Designing a nanobody against an EthD family reductase

An aspartate on a helix puts a negative charge beside a largely nonpolar patch of the target, an EthD family reductase from Pseudonocardia. The binder is a nanobody (VHH), numbered sequentially along its chain. All structures and outcomes here are computed, and real binding may differ.

Target sequence: MYLLTATYAHPDDPERFLAHFRDVHSPIVRRFPGLRHLSWSRCETADGTPPPDHLIARVGFADRESALAALASPAGKEAVDDLALFAGAGVRIDLGEEVVEL

Starting binder: EVQLLESGGGLVQPGGSLRLSCAASGRTFNLFSIGWFRQAPGKGREFVATINTDGSTTYYGDSVKGRFTISRDNSKNTAYLQMNSLRAEDTAVYYCAALFHFFPLSPDPEKYWYWGQGTQVTVSS

Predicted structure:
């Protein structure tokens, strides 16, 4: 798969962040054309200390062209527009091919 | 959506300098390439300059190359346009615009997703 990975910084209000992400942002992403995979995890550390980032989301496509087409779609623009409403603490977004070894 | 606000425009004599700023709301600025465009009365939008997300790549319109410098400071969520050796034909409303970084840098204003309201630059004796 080809992955779009979004890494979110710690928000001022984690409960509001998660509610918006789950109830608003994730549904927008589910409308991406060519979507093959959507998952996310709340970050933590082995010793319970604060992790460097808050949440990591993974959005999967068949290939690079499919990922770029999804971002260029109306749903793709809606998702990027929506980042300003809940990801104000910051987000990094990376694209790359997932090499599956198992 | 990203909100953009231009500042730093004004009246300046030919040969003078101005520095424009484009401030972005929130901390998603690092996701966007930035373009500067200008529009003189009765004309279409003219490409001025563009810069990628980390500032490593810039392009300039032919009419401003060598006189204008685009830059950005992601820690301040702000892009800049340093305008030197200003001429009467540089008189225009200057707009900053943003495009999501996975798309190529572009001189085409129709590719940009978000736009500021503009700042007036007047070059007059």
């Amino acid at each position: 798969m080809y992955l779009l990975t979004a890494t979110y910084a710690h928000p001022d209000d984690p409960e509001r962040f998660l509610a918006h992400f789950r109830d608003v942002h994730s549904p927008i992403v589910r409308r991406f054309p060519g979507l093959r995979h959507l998952s996310w995890s709340r970050c933590e550390t082995a010793d319970g200390t604060p992790p460097p980032d808050h949440l990591i989301a993974r959005v999967g496509f068949a290939d690079r062209e499919s990922a770029l087409a999804a971002l260029a779609s109306p749903a793709g623009k809606e998702a990027v527009d929506d980042l300003a409403l809940f990801a104000g603490a910051g987000v990094r977004i990376d694209l790359g091919e997932e090499v599956v070894e198992l | 959506e990203v909100q953009l606000l231009e500042s730093g425009g004004g009246l300046v004599q030919p040969g003078g300098s101005l520095r424009l700023s484009c401030a972005a709301s929130g901390r998603t600025f690092n996701l966007f390439s930035i373009g500067w465009f200008r529009q003189a009365p009765g004309k279409g939008r003219e490409f001025v300059a563009t810069i990628n997300t980390d500032g490593s790549t810039t392009y300039y319109g032919d009419s401003v190359k060598g006189r204008f410098t685009i830059s950005r400071d992601n820690s301040k969520n702000t892009a800049y346009l340093q305008m030197n050796s200003l001429r009467a034909e540089d008189t225009a409303v200057y707009y900053c615009a943003a495009l999501f970084h996975f798309f190529p840098l572009s001189p085409d204003p129709e590719k940009y997703w978000y736009w500021g309201q503009g700042t007036q630059v007047t070059v007059s004796s």

The aspartate is Asp81. It shares the target's helical surface with Leu68, Leu71, Ala72, Lys77, Val80, Leu83 and Ala84, while a neighbouring strand supplies Val91, Ile93 and Leu95. The binder meets this site with its CDR1 and CDR3 loops and with framework Glu1. Each variant is built on the best design so far, the incumbent, and compared with it. Changes are always in the binder.

1. R27W alters CDR1, where Arg27 lies against the target's Gly88 and Ala89 and makes a backbone hydrogen bond with Gly88. With R27W present, the binder's hold is predicted to loosen. Trp27 touches target Ala84 instead, and hydrogen bonds from binder Glu1 to Asp81 and binder Asn30 to Val91 disappear. The bulky ring may displace the loop. Arg27 stays.

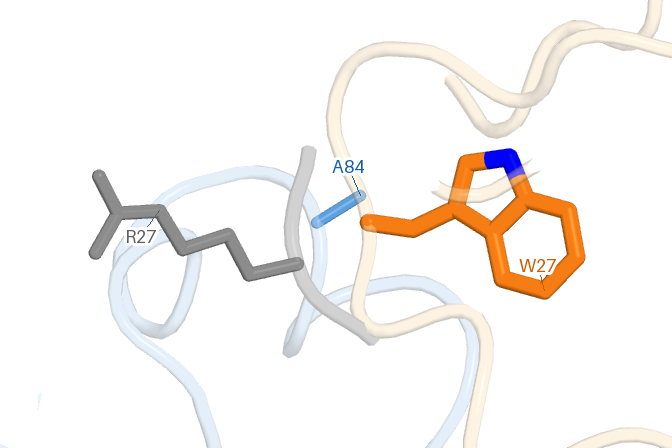
R27W beside target Ala84, with the old binder laid onto the new pose, the old side chain gray, the new one orange and target residues blue. Each close-up shows one of several predicted models, with close polar atoms joined by dashes; a bond that most other predictions lack is treated as absent in the text.

2. F102R alters CDR3, where Phe102 contacts the target's Leu71, Ile93, Asp94 and Leu95. Predicted binding by this variant trails the incumbent's by a wide margin. No reliable pose emerges, so new contacts cannot be read. Burying a charge among mostly aliphatic side chains is probably too costly, and the change is dropped.

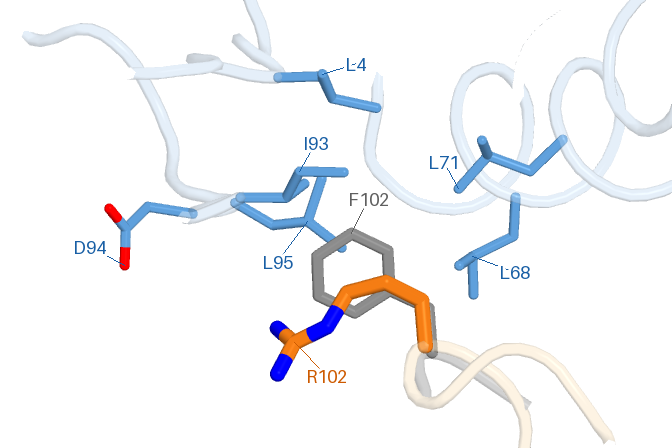
F102R with target Leu68, Leu71, Ile93, Asp94 and Leu95.

3. R27G removes the side chain of Arg27, the residue lying along the target's Gly88 and Ala89. Swapped into the incumbent, it is expected to boost binding. Gly27 only grazes target Gly88 and Gly90, so direct contact does not explain the gain. Given the tryptophan result, less bulk and a freer backbone may help CDR1 settle. R27G is carried forward.

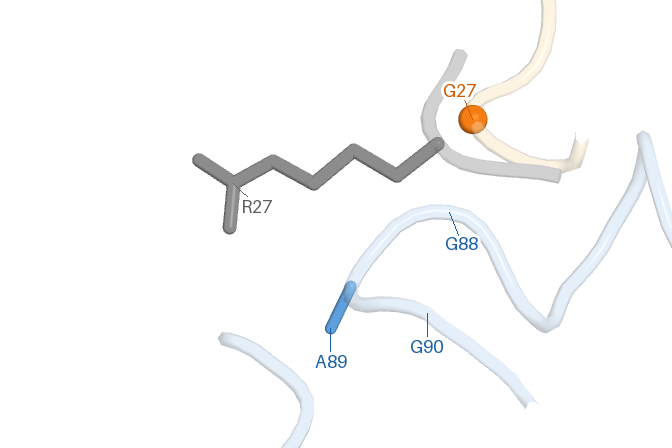
R27G with target Gly88, Ala89 and Gly90.

4. F100W enlarges the CDR3 ring that rests on the target's Leu71, Val80 and Ile93. The prediction is a looser complex than the incumbent's. Trp100 keeps the same partners, while binder Phe102 loses target Asp94. The larger ring may nudge the loop without gaining anything in return. Phe100 stays.

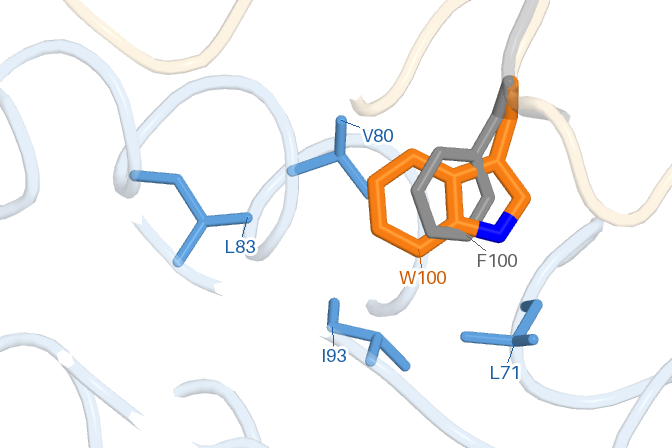
F100W with target Leu71, Val80, Leu83 and Ile93.

5. L31R replaces a CDR1 leucine that touches Val91 and Ile93 on the target's strand. In this binder, L31R sharply reduces predicted binding. Arg31 still touches Val91 and hydrogen bonds to its backbone, but leaves Ile93. Binder Phe103 and Trp113 gain contacts, whereas Glu1 and Asn30 lose hydrogen bonds and Thr28 leaves target Leu83. A new hydrogen bond apparently cannot pay for a charge on this nonpolar surface. Leu31 stays.

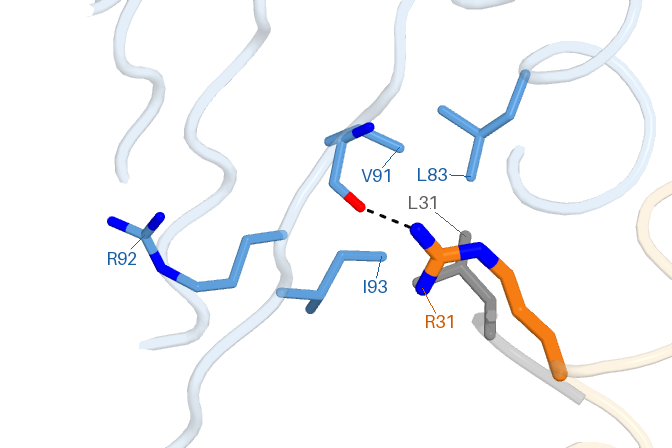
L31R with target Leu83, Val91, Arg92 and Ile93.

6. T28D puts a carboxylate in CDR1 where Thr28 touches the target's Leu83. Relative to the incumbent, the modelled association weakens greatly. Asp28 merely brushes target Gly90 and Val91, and binder Asn30 loses its hydrogen bond to Val91. Aspartate is costly to strip of water and probably finds no compensating partner here. The change is dropped.

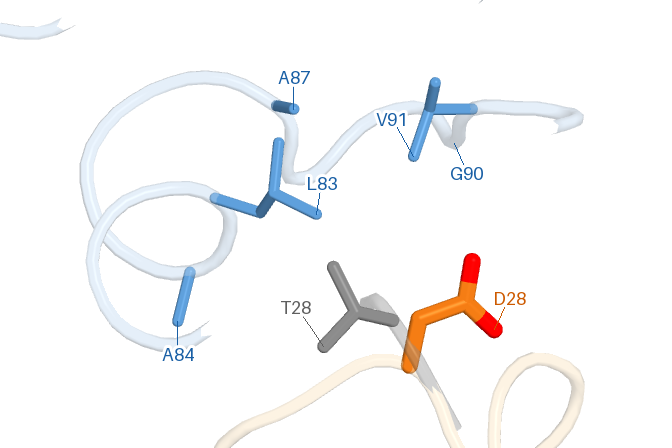
T28D with target Leu83, Ala84, Ala87, Gly90 and Val91.

7. F102V substitutes a small branched side chain for the ring spanning the target's Leu71, Ile93, Asp94 and Leu95. Provided F102V is present, the binder's hold is expected to tighten. Val102 contacts target Leu68, Leu71 and Leu95. Binder His101 gains a hydrogen bond to the Ile93 backbone, and Phe103 reaches Leu68. A compact nonpolar residue seems to let its neighbours seat better. F102V joins R27G in the incumbent.

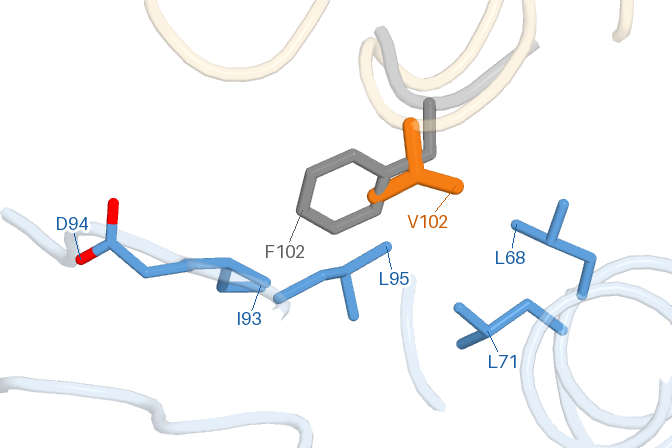
F102V with target Leu68, Leu71, Ile93, Asp94 and Leu95.

8. W113L replaces the CDR3 tryptophan lying against the target's Lys77 and Val80. Computed binding by this variant falls short of the incumbent's. Leu113 touches the same residues, but presumably covers the valine and the lysine's hydrocarbon stem less fully than a broad indole ring does. Trp113 stays.

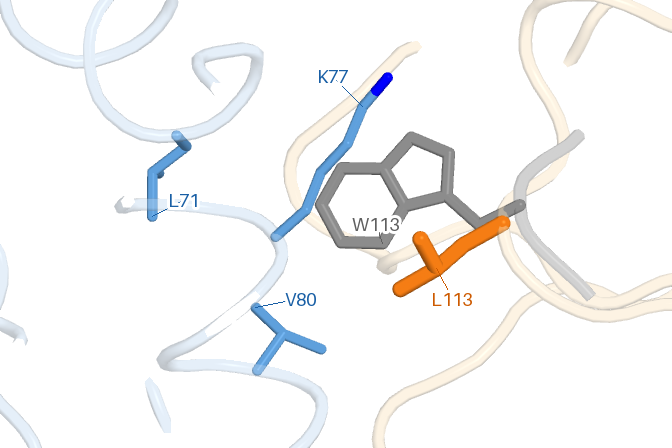
W113L with target Leu71, Lys77 and Val80.

9. F32L/F100W alters both loops: Phe32 in CDR1 touches the target's Val80, and Phe100 touches Leu71, Val80 and Ile93. Swapped into the incumbent, the pair severely impairs predicted binding. Trp100 keeps its partners, but Leu32 makes no lasting contact, and binder Glu1, Thr28 and Asn30 lose interactions. F100W alone cost less on an earlier incumbent, which hints that Phe32 matters, although F32L is not tested separately. Neither change is kept.

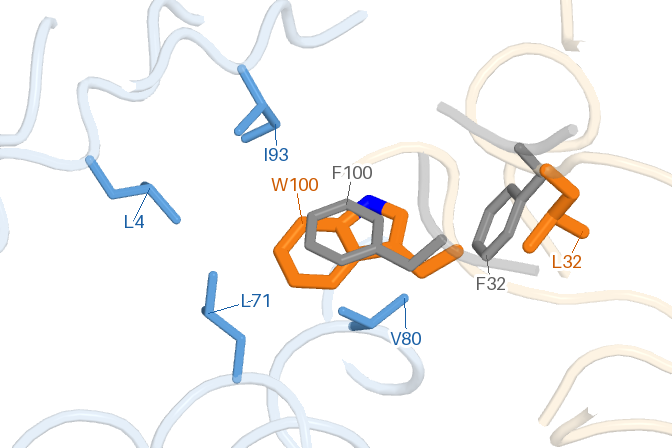
F32L/F100W with target Leu4, Leu71, Val80 and Ile93.

10. L31K/F103L replaces Leu31, which touches the target's Val91 and Ile93, and CDR3 Phe103, which covers Leu68, Leu71 and Ala72. This variant is predicted to bind more loosely than the incumbent. Lys31 hydrogen bonds to the Val91 backbone but gives up the nonpolar contacts, while Leu103 keeps the ring's partners. The lysine recalls the arginine of variant 5, yet either change could be responsible. Both are dropped.

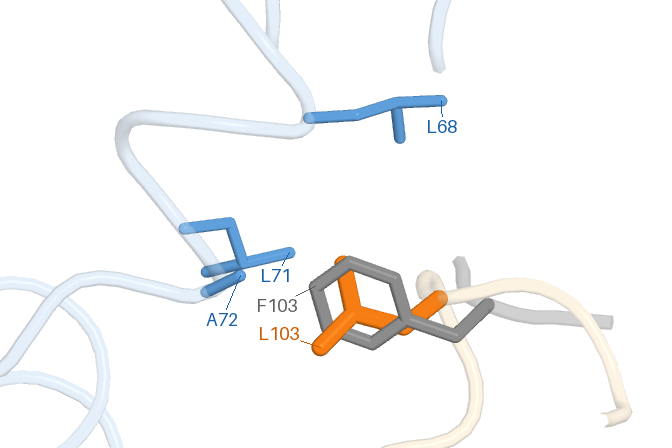
F103L, from the L31K/F103L variant, with target Leu68, Leu71 and Ala72.

11. V102A/Y114W alters CDR3 twice: Val102 contacts the target's Leu68, Leu71 and Leu95, and Tyr114 touches and hydrogen bonds to Asp81. In this binder, the pair reduces expected binding. Ala102 retains only Leu95, whereas Trp114 still hydrogen bonds to Asp81 and also reaches Val80. Alanine may be too small, but the two effects cannot be separated. The incumbent stands.

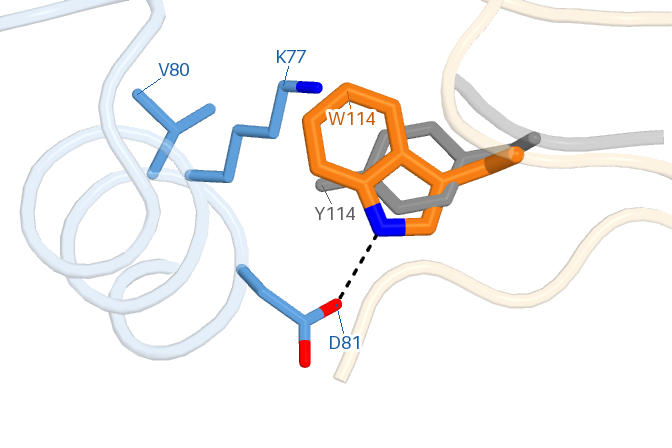
Y114W, from the V102A/Y114W variant, with target Lys77, Val80 and Asp81.

12. V102L lengthens the side chain that meets the target's Leu68, Leu71 and Leu95. Relative to the incumbent, it weakens the predicted association. Leu102 keeps Leu71 and Leu95 but trades Leu68 for Ile93, resembling the original phenylalanine. Being nonpolar is apparently not enough, and valine's compact shape seems to fit better. Val102 stays.

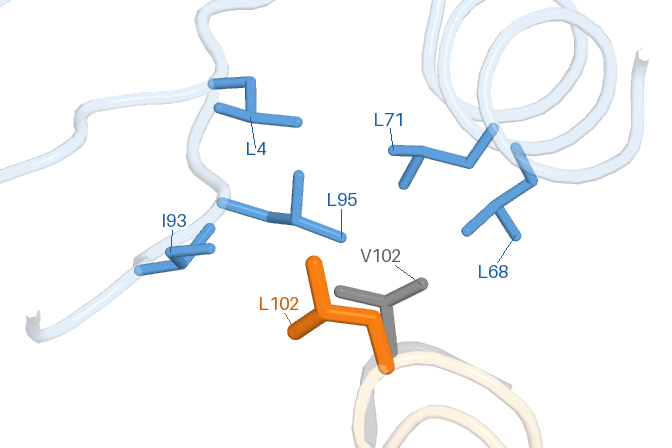
V102L with target Leu4, Leu68, Leu71, Ile93 and Leu95.

13. F100E puts an acid in place of the ring among the target's Leu71, Val80 and Ile93. With F100E present, the modelled hold loosens. Glu100 keeps only Val80, binder Leu31 leaves Val91, and Glu1 and Asn30 lose hydrogen bonds. Taken with variant 4, this suggests a need for a nonpolar group of about phenylalanine's size. Phe100 stays.

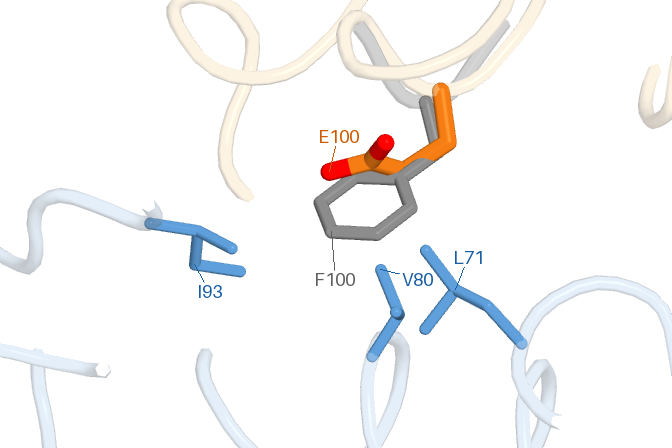
F100E with target Leu71, Val80 and Ile93.

14. L31F/F103W enlarges both Leu31, on the target's Val91 and Ile93, and Phe103, on Leu68, Leu71 and Ala72. The variant's predicted binding trails that of the incumbent. Phe31 shifts to Leu83 and Val91, Trp103 finds no new partner, and binder Thr28 loses Leu83. Crowding is plausible, though it cannot be assigned to either ring. Neither change is kept.

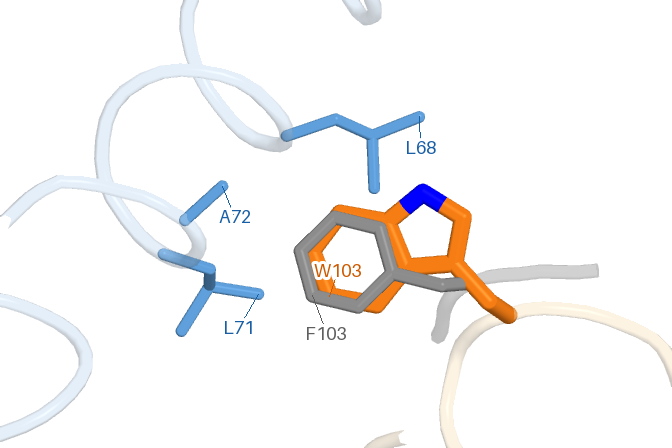
F103W, from the L31F/F103W variant, with target Leu68, Leu71 and Ala72.

15. F103D puts a short acid where the ring covers the target's Leu68, Leu71 and Ala72. Swapped into the incumbent, it is computed to impair binding severely. Asp103 has no persistent contact, binder His101 loses its hydrogen bond to Ile93, and Val102 leaves Leu95. The nonpolar helix face offers a carboxylate little, and this stretch of CDR3 seems to lose its anchor. Phe103 stays.

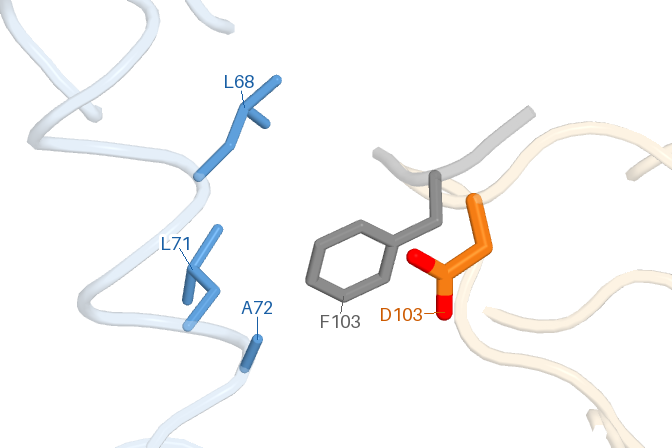
F103D with target Leu68, Leu71 and Ala72.

16. W113Y exchanges one aromatic residue for another against the target's Lys77 and Val80. The prediction is looser binding than the incumbent's. Tyr113 keeps both partners and adds a hydrogen bond to the Leu71 backbone, while binder Glu1 no longer rests against Asp81. As with leucine, the smaller surface is a likely cause, and the hydrogen bond does not make up for it. Trp113 stays.

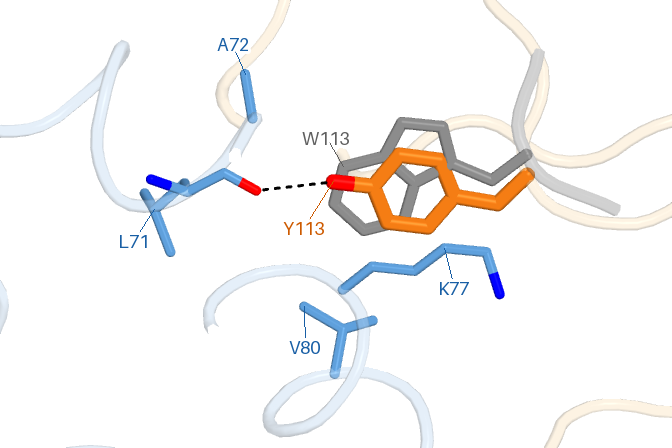
W113Y with target Leu71, Ala72, Lys77 and Val80.

17. F103G deletes the side chain covering the target's Leu68, Leu71 and Ala72. In this binder, F103G greatly reduces predicted binding. Gly103 only skims target Arg64, and binder Glu1 and Tyr114 lose contacts with Asp81. Glycine adds no charge, so the missing nonpolar surface probably explains much of the loss both here and with aspartate. The change is dropped.

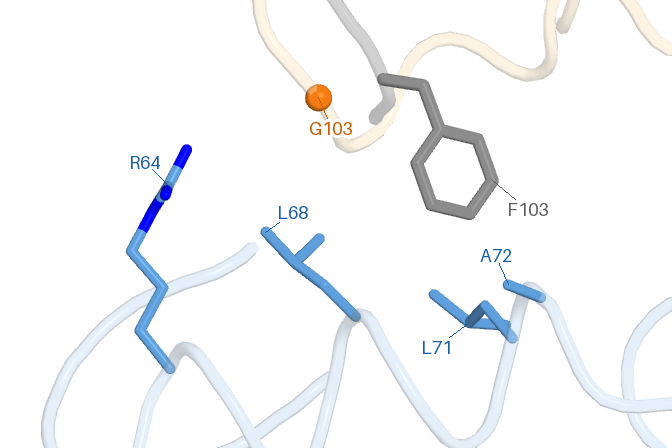
F103G with target Arg64, Leu68, Leu71 and Ala72.

18. T28M/L31M places methionines in CDR1, where Thr28 touches the target's Leu83 and Leu31 touches Val91 and Ile93. Relative to the incumbent, the pair strengthens the predicted association. Met28 reaches Leu83, Ala84 and Val91, Met31 meets Leu83 and Val91, and binder Val102 picks up Ile93. Glu1 and Asn30 lose hydrogen bonds, and Phe100 leaves Leu71. Flexible nonpolar chains seem to fill the space between helix and strand well enough to outweigh those losses, though neither change can be credited alone. Both are kept.

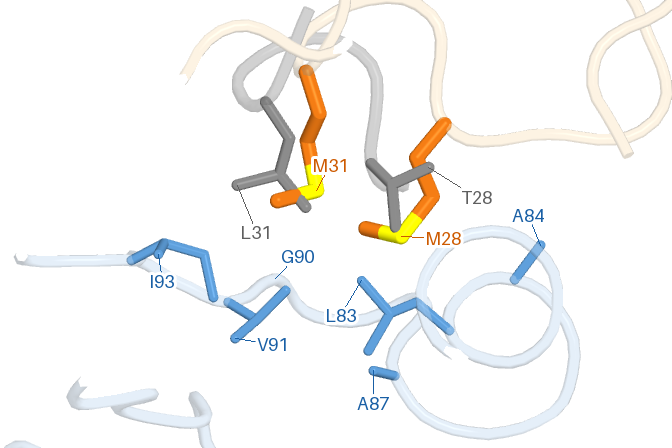
T28M/L31M with target Leu83, Ala84, Ala87, Gly90, Val91 and Ile93.

The best design is R27G/T28M/L31M/F102V. It is predicted to bind far better than the starting nanobody, and its interface is modelled with confidence.

Final binder: EVQLLESGGGLVQPGGSLRLSCAASGGMFNMFSIGWFRQAPGKGREFVATINTDGSTTYYGDSVKGRFTISRDNSKNTAYLQMNSLRAEDTAVYYCAALFHVFPLSPDPEKYWYWGQGTQVTVSS

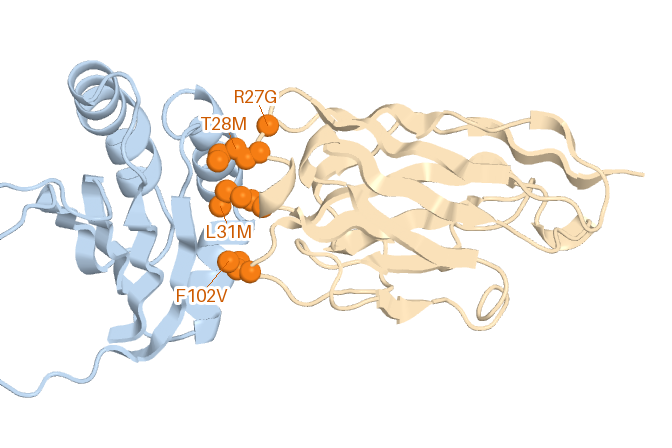
The final complex, with the target pale blue, the binder pale orange and the side chains that differ from the start as orange spheres.

The predictions favor a nonpolar interface with carefully sized side chains. In CDR3, they favor phenylalanine at 103 over the target's Leu68, Leu71 and Ala72, and compact valine at 102, which ends up against Ile93 and Leu95 while binder His101 also touches Ile93. Phenylalanine at 100 suits target Val80, and a broad tryptophan at 113 suits Leu71, Lys77 and Val80. In CDR1, they favor glycine at 27, paired methionines at 28 and 31 over the target's Leu83, Ala84 and Val91, and probably keeping Phe32 beside Val80. Target Asp81 retains a hydrogen bond from binder Tyr114. It also lies near the like charge of binder Glu1, a possible liability that no variant tests.

The predictions argue against charges at binder positions 28, 31, 100, 102 and 103, tryptophan at 27 or 100, and removing the side chain at 103 or shrinking the one at 113. On this target, they favor well-fitted nonpolar contact over an extra hydrogen bond gained at its expense.